# A nanobody against a DUF4351 domain-containing protein

The target is a DUF4351 domain-containing protein from Oscillatoriales.

Target sequence: MPFMTSFEIDGRLKSSRESVIAVLETRFGSVPDACQEQVNRLEDLTLLQQLLKQAVTVASIAAFEEILADI

Starting nanobody, numbered sequentially: QVQLQESGGGLVQAGDSLRLSCAASGRITSIILMGWFRQAPGKEREFVAASDDTPDYADSVKGRFTISRNNAKNTVYLQMNSLKPEDTAVYYCVALVTYYDDDSGYDKIGLYWGQGTQVTVSS

Predicted structure:
């Protein structure tokens, strides 16, 4: 497994959070502030990648918010 | 950095089949997911199908549409059977990819869309 510095981890977290929010905006228009805040607090890259895939496939913003609530 | 090229749309009659293709090209480290959305006249763009580890479908197309991927060609397919007039839409390819970002020096995730291909199903 490749070693990552704290700068590399921070950059990937920021990009992953931005990507989740961008997908939701593309699909649903606006994203509720609370939803954005929850996504922006996440620090697990594997979880963010899973959420990114779910952001593409969920039926609604409410469905995505339910997924966030179970984390 | 990444381009998506759709093909396979057209005008067909209800009950017919069509197969859409979409090839991703450009600077790609890996493809996380490829899929399809559609937008009918006067409606919002909606999810149709996606393929990552396990195919996922919108309820309206389950059992009629099949998504598949050829990873060697960075290509996703949508086999559309038993087409209905309600399936009339512009179909858009979507891809989530990992790419190397020269400015930051890190891999990043990008979401890319194709230009769309028209599918028209007449009754």
């Amino acid at each position: 497994m490749p070693f990552m510095t704290s700068f590399e981890i921070d950059g990937r977290l920021k990009s992953s959070r931005e990507s989740v929010i961008a997908v939701l905006e593309t699909r649903f228009g606006s994203v509720p502030d609370a939803c954005q805040e929850q996504v922006n607090r996440l620090e697990d890259l594997t979880l963010l990648q899973q959420l990114l895939k779910q952001a593409v496939t969920v039926a609604s913003i409410a469905a995505f918010e339910e997924i966030l609530a179970d984390i | 950095q990444v381009q998506l090229q759709e093909s396979g749309g057209g005008l067909v009659q209800a009950g017919d089949s069509l197969r859409l293709s979409c090839a991703a090209s450009g600077r790609i480290t890996s493809i996380i997911l490829m899929g399809w959305f559609r937008q009918a006249p006067g409606k919002e763009r909606e999810f149709v199908a996606a393929s990552d580890d396990t195919p996922d479908y919108a309820d309206s197309v389950k059992g009629r549409f099949t998504i598949s991927r050829n990873n060697a060609k960075n290509t996703v397919y949508l086999q559309m059977n038993s087409l209905k007039p309600e399936d009339t839409a512009v179909y858009y390819c979507v891809a989530l990819v990992t790419y190397y970002d020269d400015d930051s020096g890190y891999d990043k995730i990008g979401l890319y869309w194709g230009q769309g291909t028209q599918v028209t199903v007449s009754s």

All structures and outcomes here are computed predictions, not measurements.

## Round 1: L33Y/Y106L

In the starting design, the first baseline, CDR1 residue L33 rests against target K53, and CDR3 residue Y106 against target F7 and E8. Swap in L33Y/Y106L and the predicted binding weakens. The variant cannot be placed reliably on the target, and neither change can be blamed alone. Both are dropped.

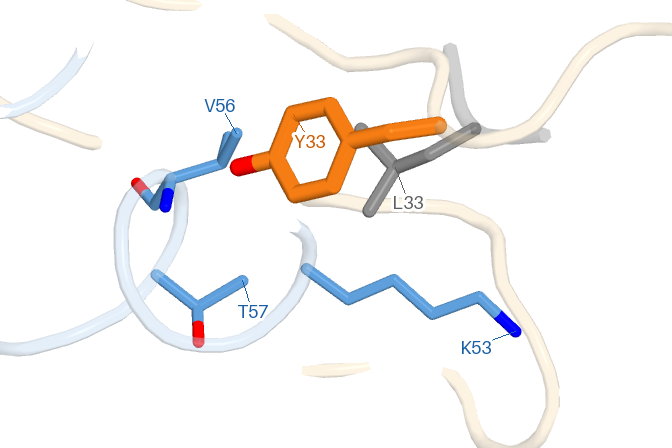
L33Y laid onto the earlier pose near target K53, V56 and T57, with the old side chain gray, the new one orange and the target blue. Each close-up shows one of several predicted models, with close polar atoms joined by dashes; the text follows the consensus of the predictions, so the two can differ.

## Round 2: L96R

Binder L96, in CDR3, touches target L52. The predicted affinity for L96R is severely compromised. No dependable pose emerges, probably because a long, charged side chain suits this nonpolar spot poorly. Leucine stays.

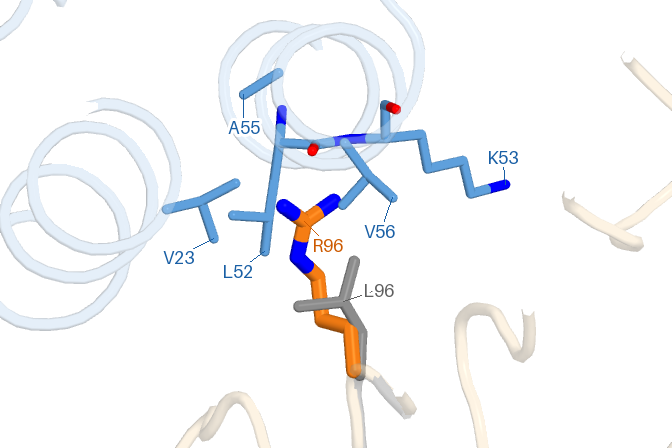
L96R laid onto the earlier pose near target V23, L52 and V56.

## Round 3: I32L

Binder I32, in CDR1, lies against target K53. Benchmarked against the baseline, I32L ranks about equally for predicted binding. The leucine meets target Q49 instead, apparently trading one modest contact for another. The change is not kept.

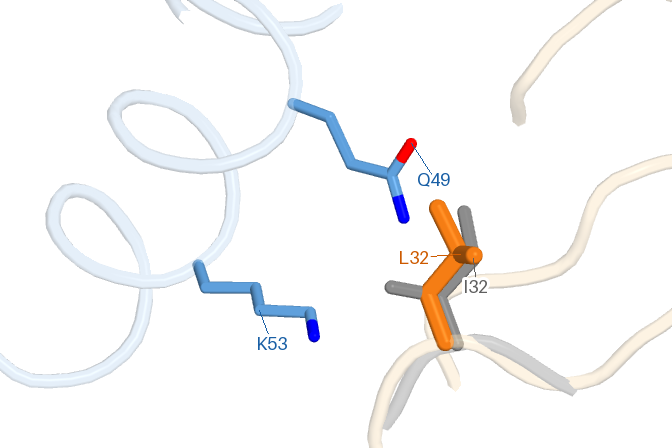
I32L with target Q49 and K53.

## Round 4: L96Y/Y106K

These changes replace the binder residues touching target L52 (L96) and target F7 and E8 (Y106). In the model, L96Y/Y106K looks like a far worse binder than the baseline. Its placement is uncertain, and the pair is discarded. Crowding by the tyrosine ring is plausible, though this round cannot separate the changes.

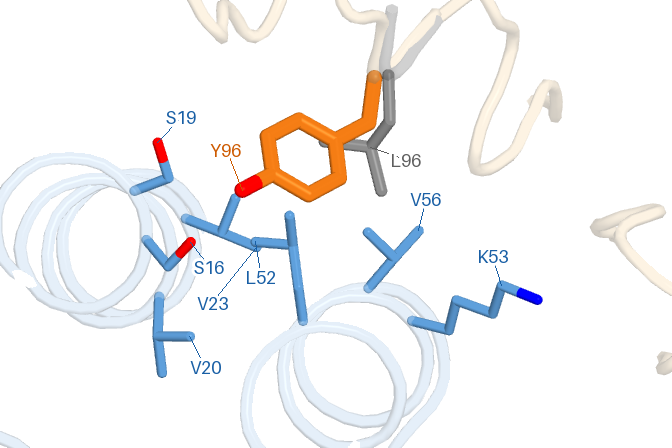
L96Y laid onto the earlier pose near target S19, V23, L52 and V56.

## Round 5: Y106F

Y106F removes the hydroxyl from the binder ring that meets target F7 and E8. With it, the nanobody is expected to bind much like the baseline. The phenylalanine finds no lasting partner, which suggests that the original contact contributes little. The baseline stands.

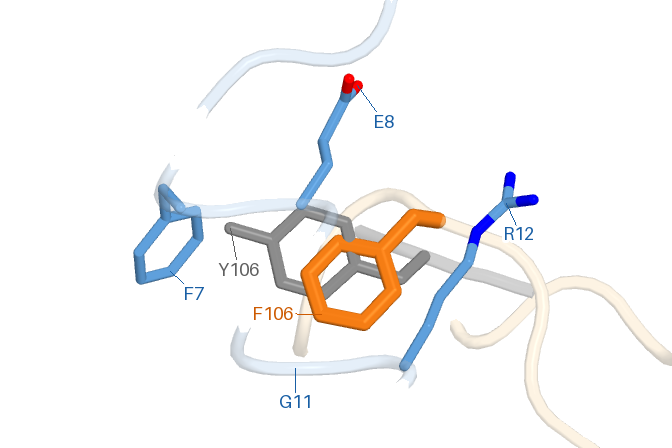
Y106F with target F7, E8, G11 and R12.

## Round 6: L96V/Y106E

L96V shortens the binder's contact with target L52, while Y106E puts an acid in place of the ring beside target F7 and E8. Predicted affinity is essentially unaltered. The nanobody adopts a different pose, with V96 against target V23 and E106 making no consistent contact. A smaller aliphatic residue seems tolerable in this arrangement, but neither change is retained.

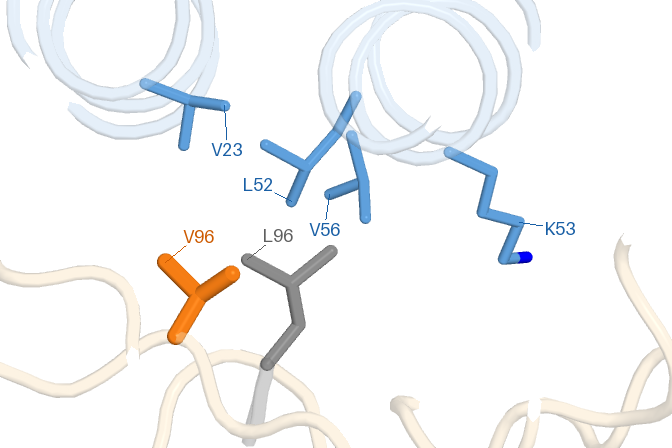
L96V with target V23, L52, K53 and V56.

## Round 7: D56S

Binder D56, in CDR2, only grazes target T57. D56S ranks level with the baseline for computed binding. Serine grazes the same residue, so the charge appears to matter little in this pose. Aspartate remains.

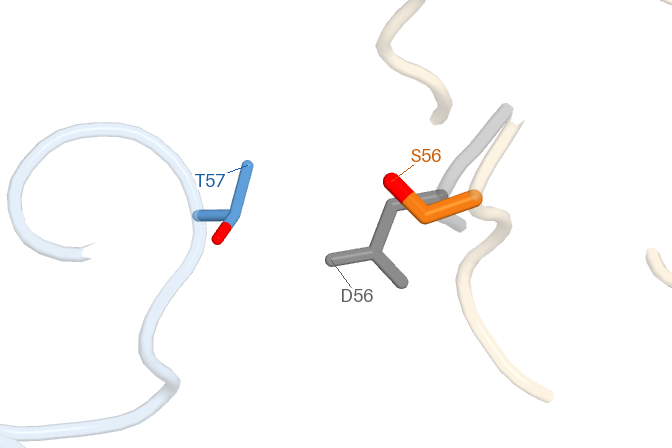
D56S with target T57.

## Round 8: L96I

L96I moves the branch point of the binder side chain touching target L52. The variant looks like neither a better nor a worse binder in the prediction. Isoleucine keeps that contact and also reaches target V56, so this pose seems to accommodate either isomer. The baseline is unchanged.

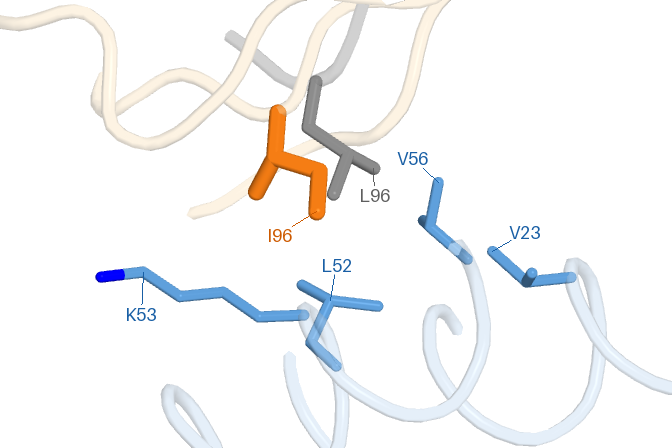
L96I with target V23, L52, K53 and V56.

## Round 9: D107G

Binder D107, in CDR3, brushes target R12. Swap in D107G and the modelled binding stays about the same. Glycine brushes target S15 instead, suggesting that the aspartate forms no important charge pair. The change is set aside.

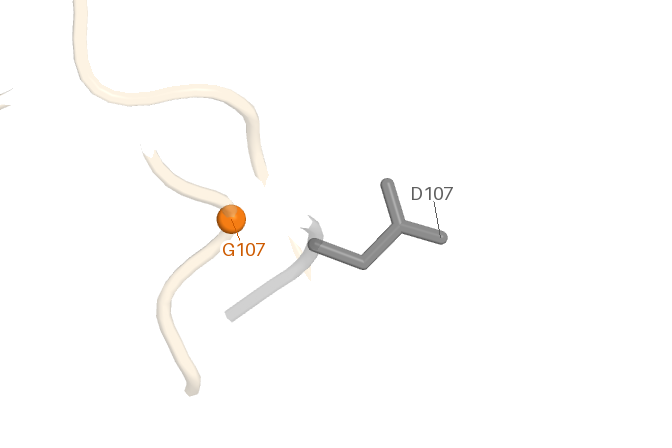
D107G, with no target residue close enough to be drawn.

## Round 10: Y106R/I109V

Binder Y106 meets target F7 and E8, while I109, also in CDR3, touches target L52 and makes a backbone hydrogen bond to target S19. Predicted affinity for Y106R/I109V is improved, and it becomes the baseline.

The pose shifts. R106 has no stable partner, and V109 nestles against target S19 and L52. Binder L111 gains target R27 and V56, while framework F37 loses target V56. Better seating of CDR3 may explain the gain, but neither change can take the credit alone.

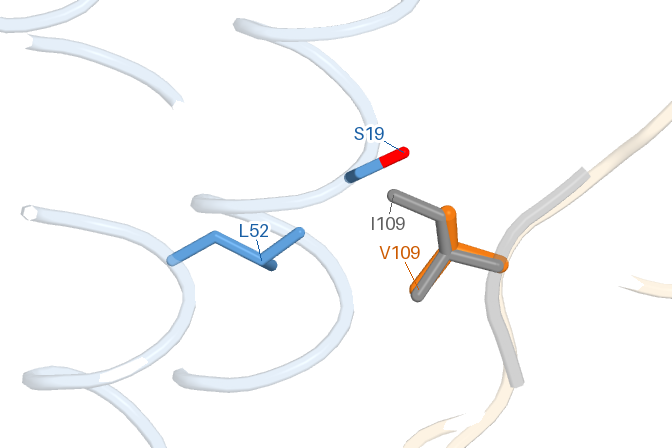
I109V with target S19 and L52, the old binder laid onto the new pose.

## Round 11: L96M

Binder L96 now contacts target L52 and V56. Against the new baseline, L96M ranks far lower for predicted binding. Methionine keeps target L52 but exchanges V56 for K53. Nonpolar character is evidently not enough, and the longer, unbranched chain probably fits the space poorly. Leucine is retained.

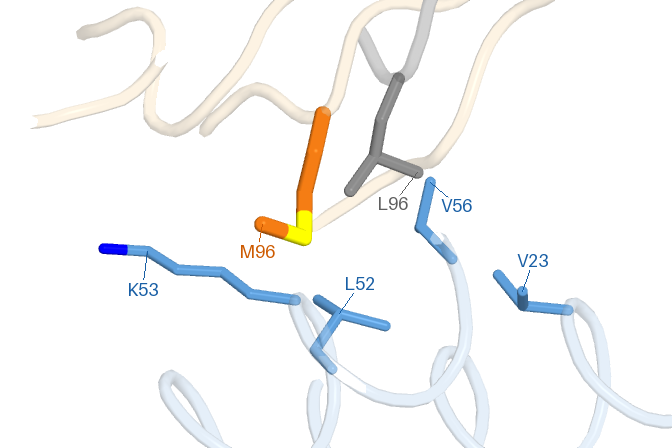
L96M with target V23, L52, K53 and V56.

## Round 12: L96Y

L96Y, this time alone, replaces the binder leucine lying against target L52 and V56. The variant looks like a much poorer binder in the model and is dropped. No reliable pose is found. Tyrosine alone is enough to disrupt this baseline, which supports crowding as an explanation for round 4.

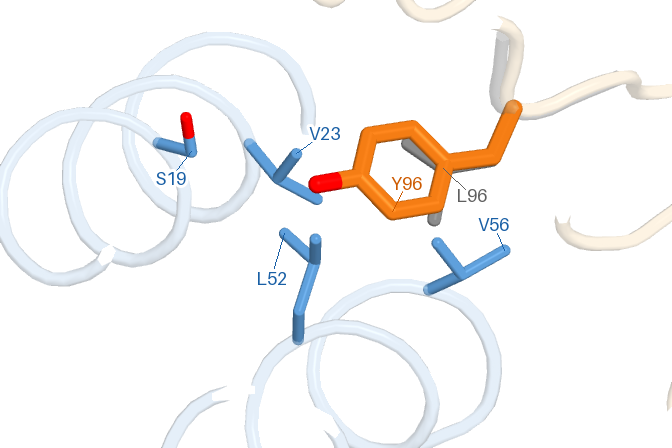
L96Y laid onto the earlier pose near target S19, V23, L52 and V56.

## Round 13: R106K

Binder R106 has no persistent contact with the target. With R106K, the nanobody is expected to bind just like the baseline. Lysine is equally unengaged, so arginine's guanidinium group seems to offer nothing special. R106 stays.

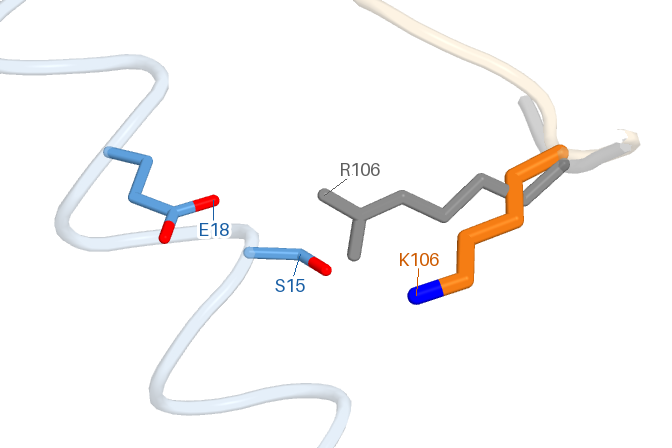
R106K with target S15 and E18.

## Round 14: L111F

Binder L111, near the end of CDR3, touches target T26, R27 and V56. Predicted affinity for L111F is greatly improved, making it the new baseline.

F111 lies against target V23, T26 and R27, with a backbone hydrogen bond to T26. Its broad ring probably covers this helical surface more fully than leucine can. The pose shifts too: framework F37 and F47 gain target V56, and CDR2 residue T54 hydrogen-bonds to target K53. Binder L33 and D52 lose their packing against that lysine, and binder L96 leaves target V56.

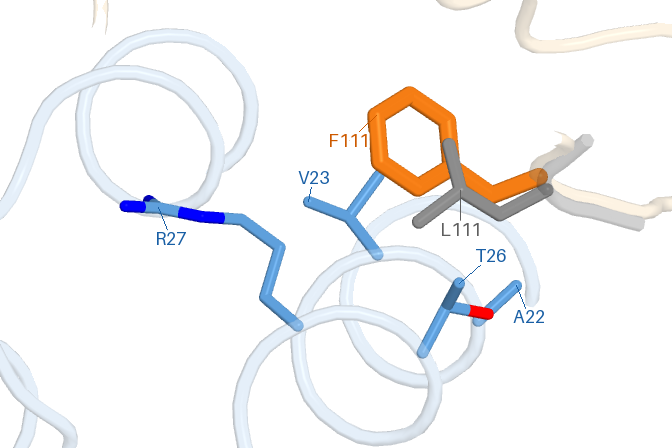
L111F with target A22, V23, T26 and R27, the old binder laid onto the new pose.

## Round 15: L33F/T54Y

Binder L33 now only skims target V56, and binder T54 hydrogen-bonds to target K53. L33F/T54Y ranks about equally with the baseline for computed binding. F33 settles against target L52 and V56, but Y54 scarcely reaches target K53, and a salt bridge from binder D56 to that lysine disappears. Added packing may offset the lost polar contacts. Neither change is carried forward.

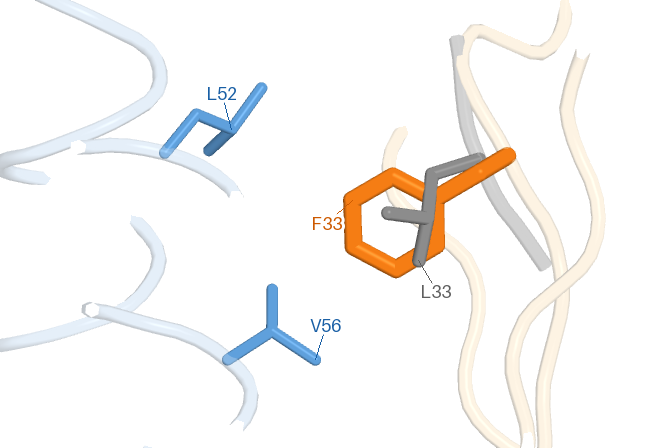
L33F with target L52 and V56.

## Round 16: V97A

Binder V97, in CDR3, makes no sustained contact with the target. In the prediction, V97A looks like a better binder, and it becomes the baseline. Alanine makes no such contact either, but framework W113 gains target R27. The smaller side chain may let the loop settle differently, although its own contacts do not explain the result.

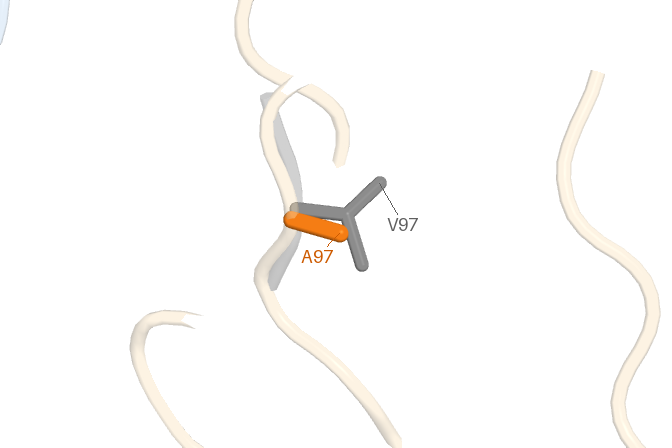
V97A, with no target residue near enough to be shown.

## Round 17: R106W

Binder R106 sits near target K14, another positive charge. Swap in R106W and the predicted binding becomes far weaker, so arginine stays.

Tryptophan reaches target F7, E8 and G11, and the pose shifts. Binder I32, L33 and D52 return to pack against target K53, while the polar bonds from binder T54 and D56 to that lysine break and binder F47 loses target V56. The large ring seems to win a peripheral contact at the expense of a better overall arrangement.

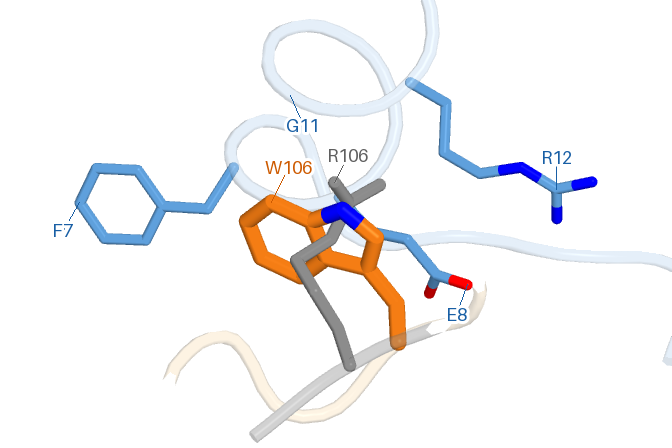
R106W with target F7, E8, G11 and R12, the old binder laid onto the new pose.

## Round 18: F111L

F111L restores leucine where the binder's ring covers target V23, T26 and R27. Predicted affinity is sharply compromised, and F111 is kept.

Leucine touches target R27 and V56 in a shifted pose. Binder F37 and F47 lose target V56, and binder T54 loses its hydrogen bond as I32, L33 and D52 close against target K53. This largely reverses round 14, strengthening the inference that the ring holds the favored pose.

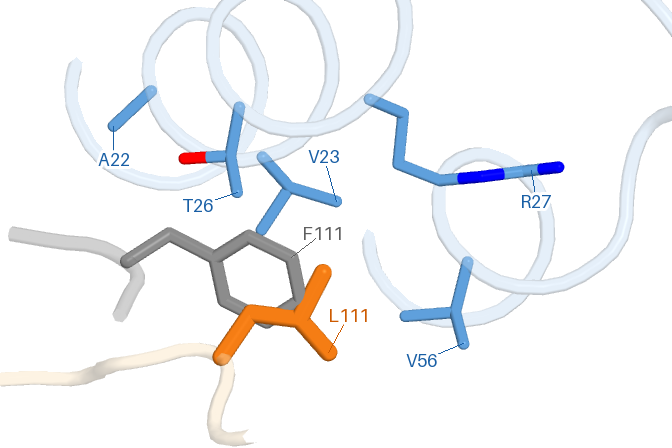
F111L with target A22, V23, T26, R27 and V56.

## Round 19: L96I

Binder L96 now fits against target S19, V23 and L52. Benchmarked against the baseline, L96I ranks far lower for predicted binding and is not adopted.

Isoleucine keeps target V23 and L52 but loses S19, and binder W113 comes away from target T26 and R27. Binder L33 regains target K53, to which binder T54 now bonds through a backbone contact. The same change was neutral in round 8, so the present pose seems less forgiving of branching next to the backbone.

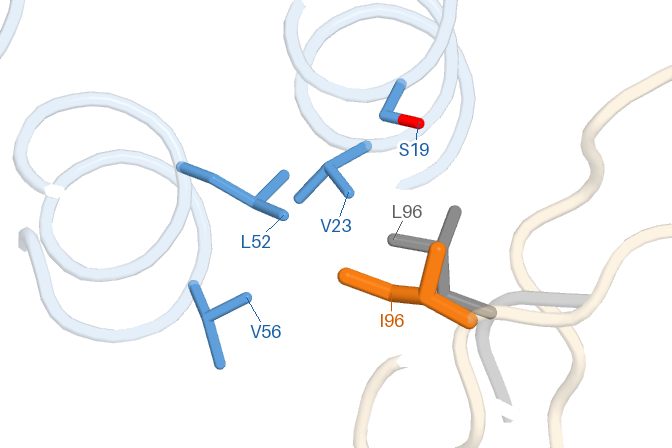
L96I with target S19, V23, L52 and V56.

## What the target wants from a binder

The best design is the round 16 baseline, V97A/Y106R/I109V/L111F. It is predicted to bind far better than the starting nanobody, with a confidently modelled interface.

Final sequence: QVQLQESGGGLVQAGDSLRLSCAASGRITSIILMGWFRQAPGKEREFVAASDDTPDYADSVKGRFTISRNNAKNTVYLQMNSLKPEDTAVYYCVALATYYDDDSGRDKVGFYWGQGTQVTVSS

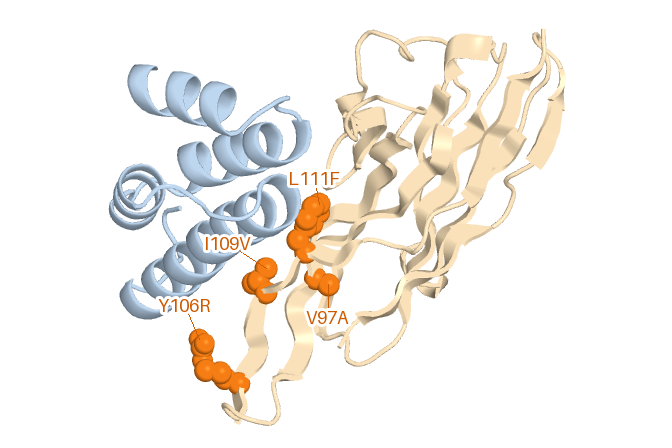
The final complex, with the target pale blue, the binder pale orange and the side chains that differ from the start as orange spheres.

The predictions favor closely fitted nonpolar side chains against the target's helices. The clearest preferences are for phenylalanine at binder position 111, covering target V23, T26 and R27, and leucine at 96, against target S19, V23 and L52. Framework aromatics, never varied here, extend this surface: F37 meets target R27 and V56, F47 meets V56 and T57, and W113 meets T26 and R27.

Beside this patch, small polar CDR2 residues engage target K53, with salt bridges from D52 and D56 and a hydrogen bond from T54. Within CDR3, alanine is favored at 97, probably indirectly. Binder V109 touches target S19, though its benefit was never separated from that of R106.

The predictions argue against arginine, tyrosine or methionine at binder position 96, and against isoleucine there in the final pose. They also disfavor leucine at 111 and tryptophan at 106. At this site, a new contact appears worthwhile only if the central packing stays well seated.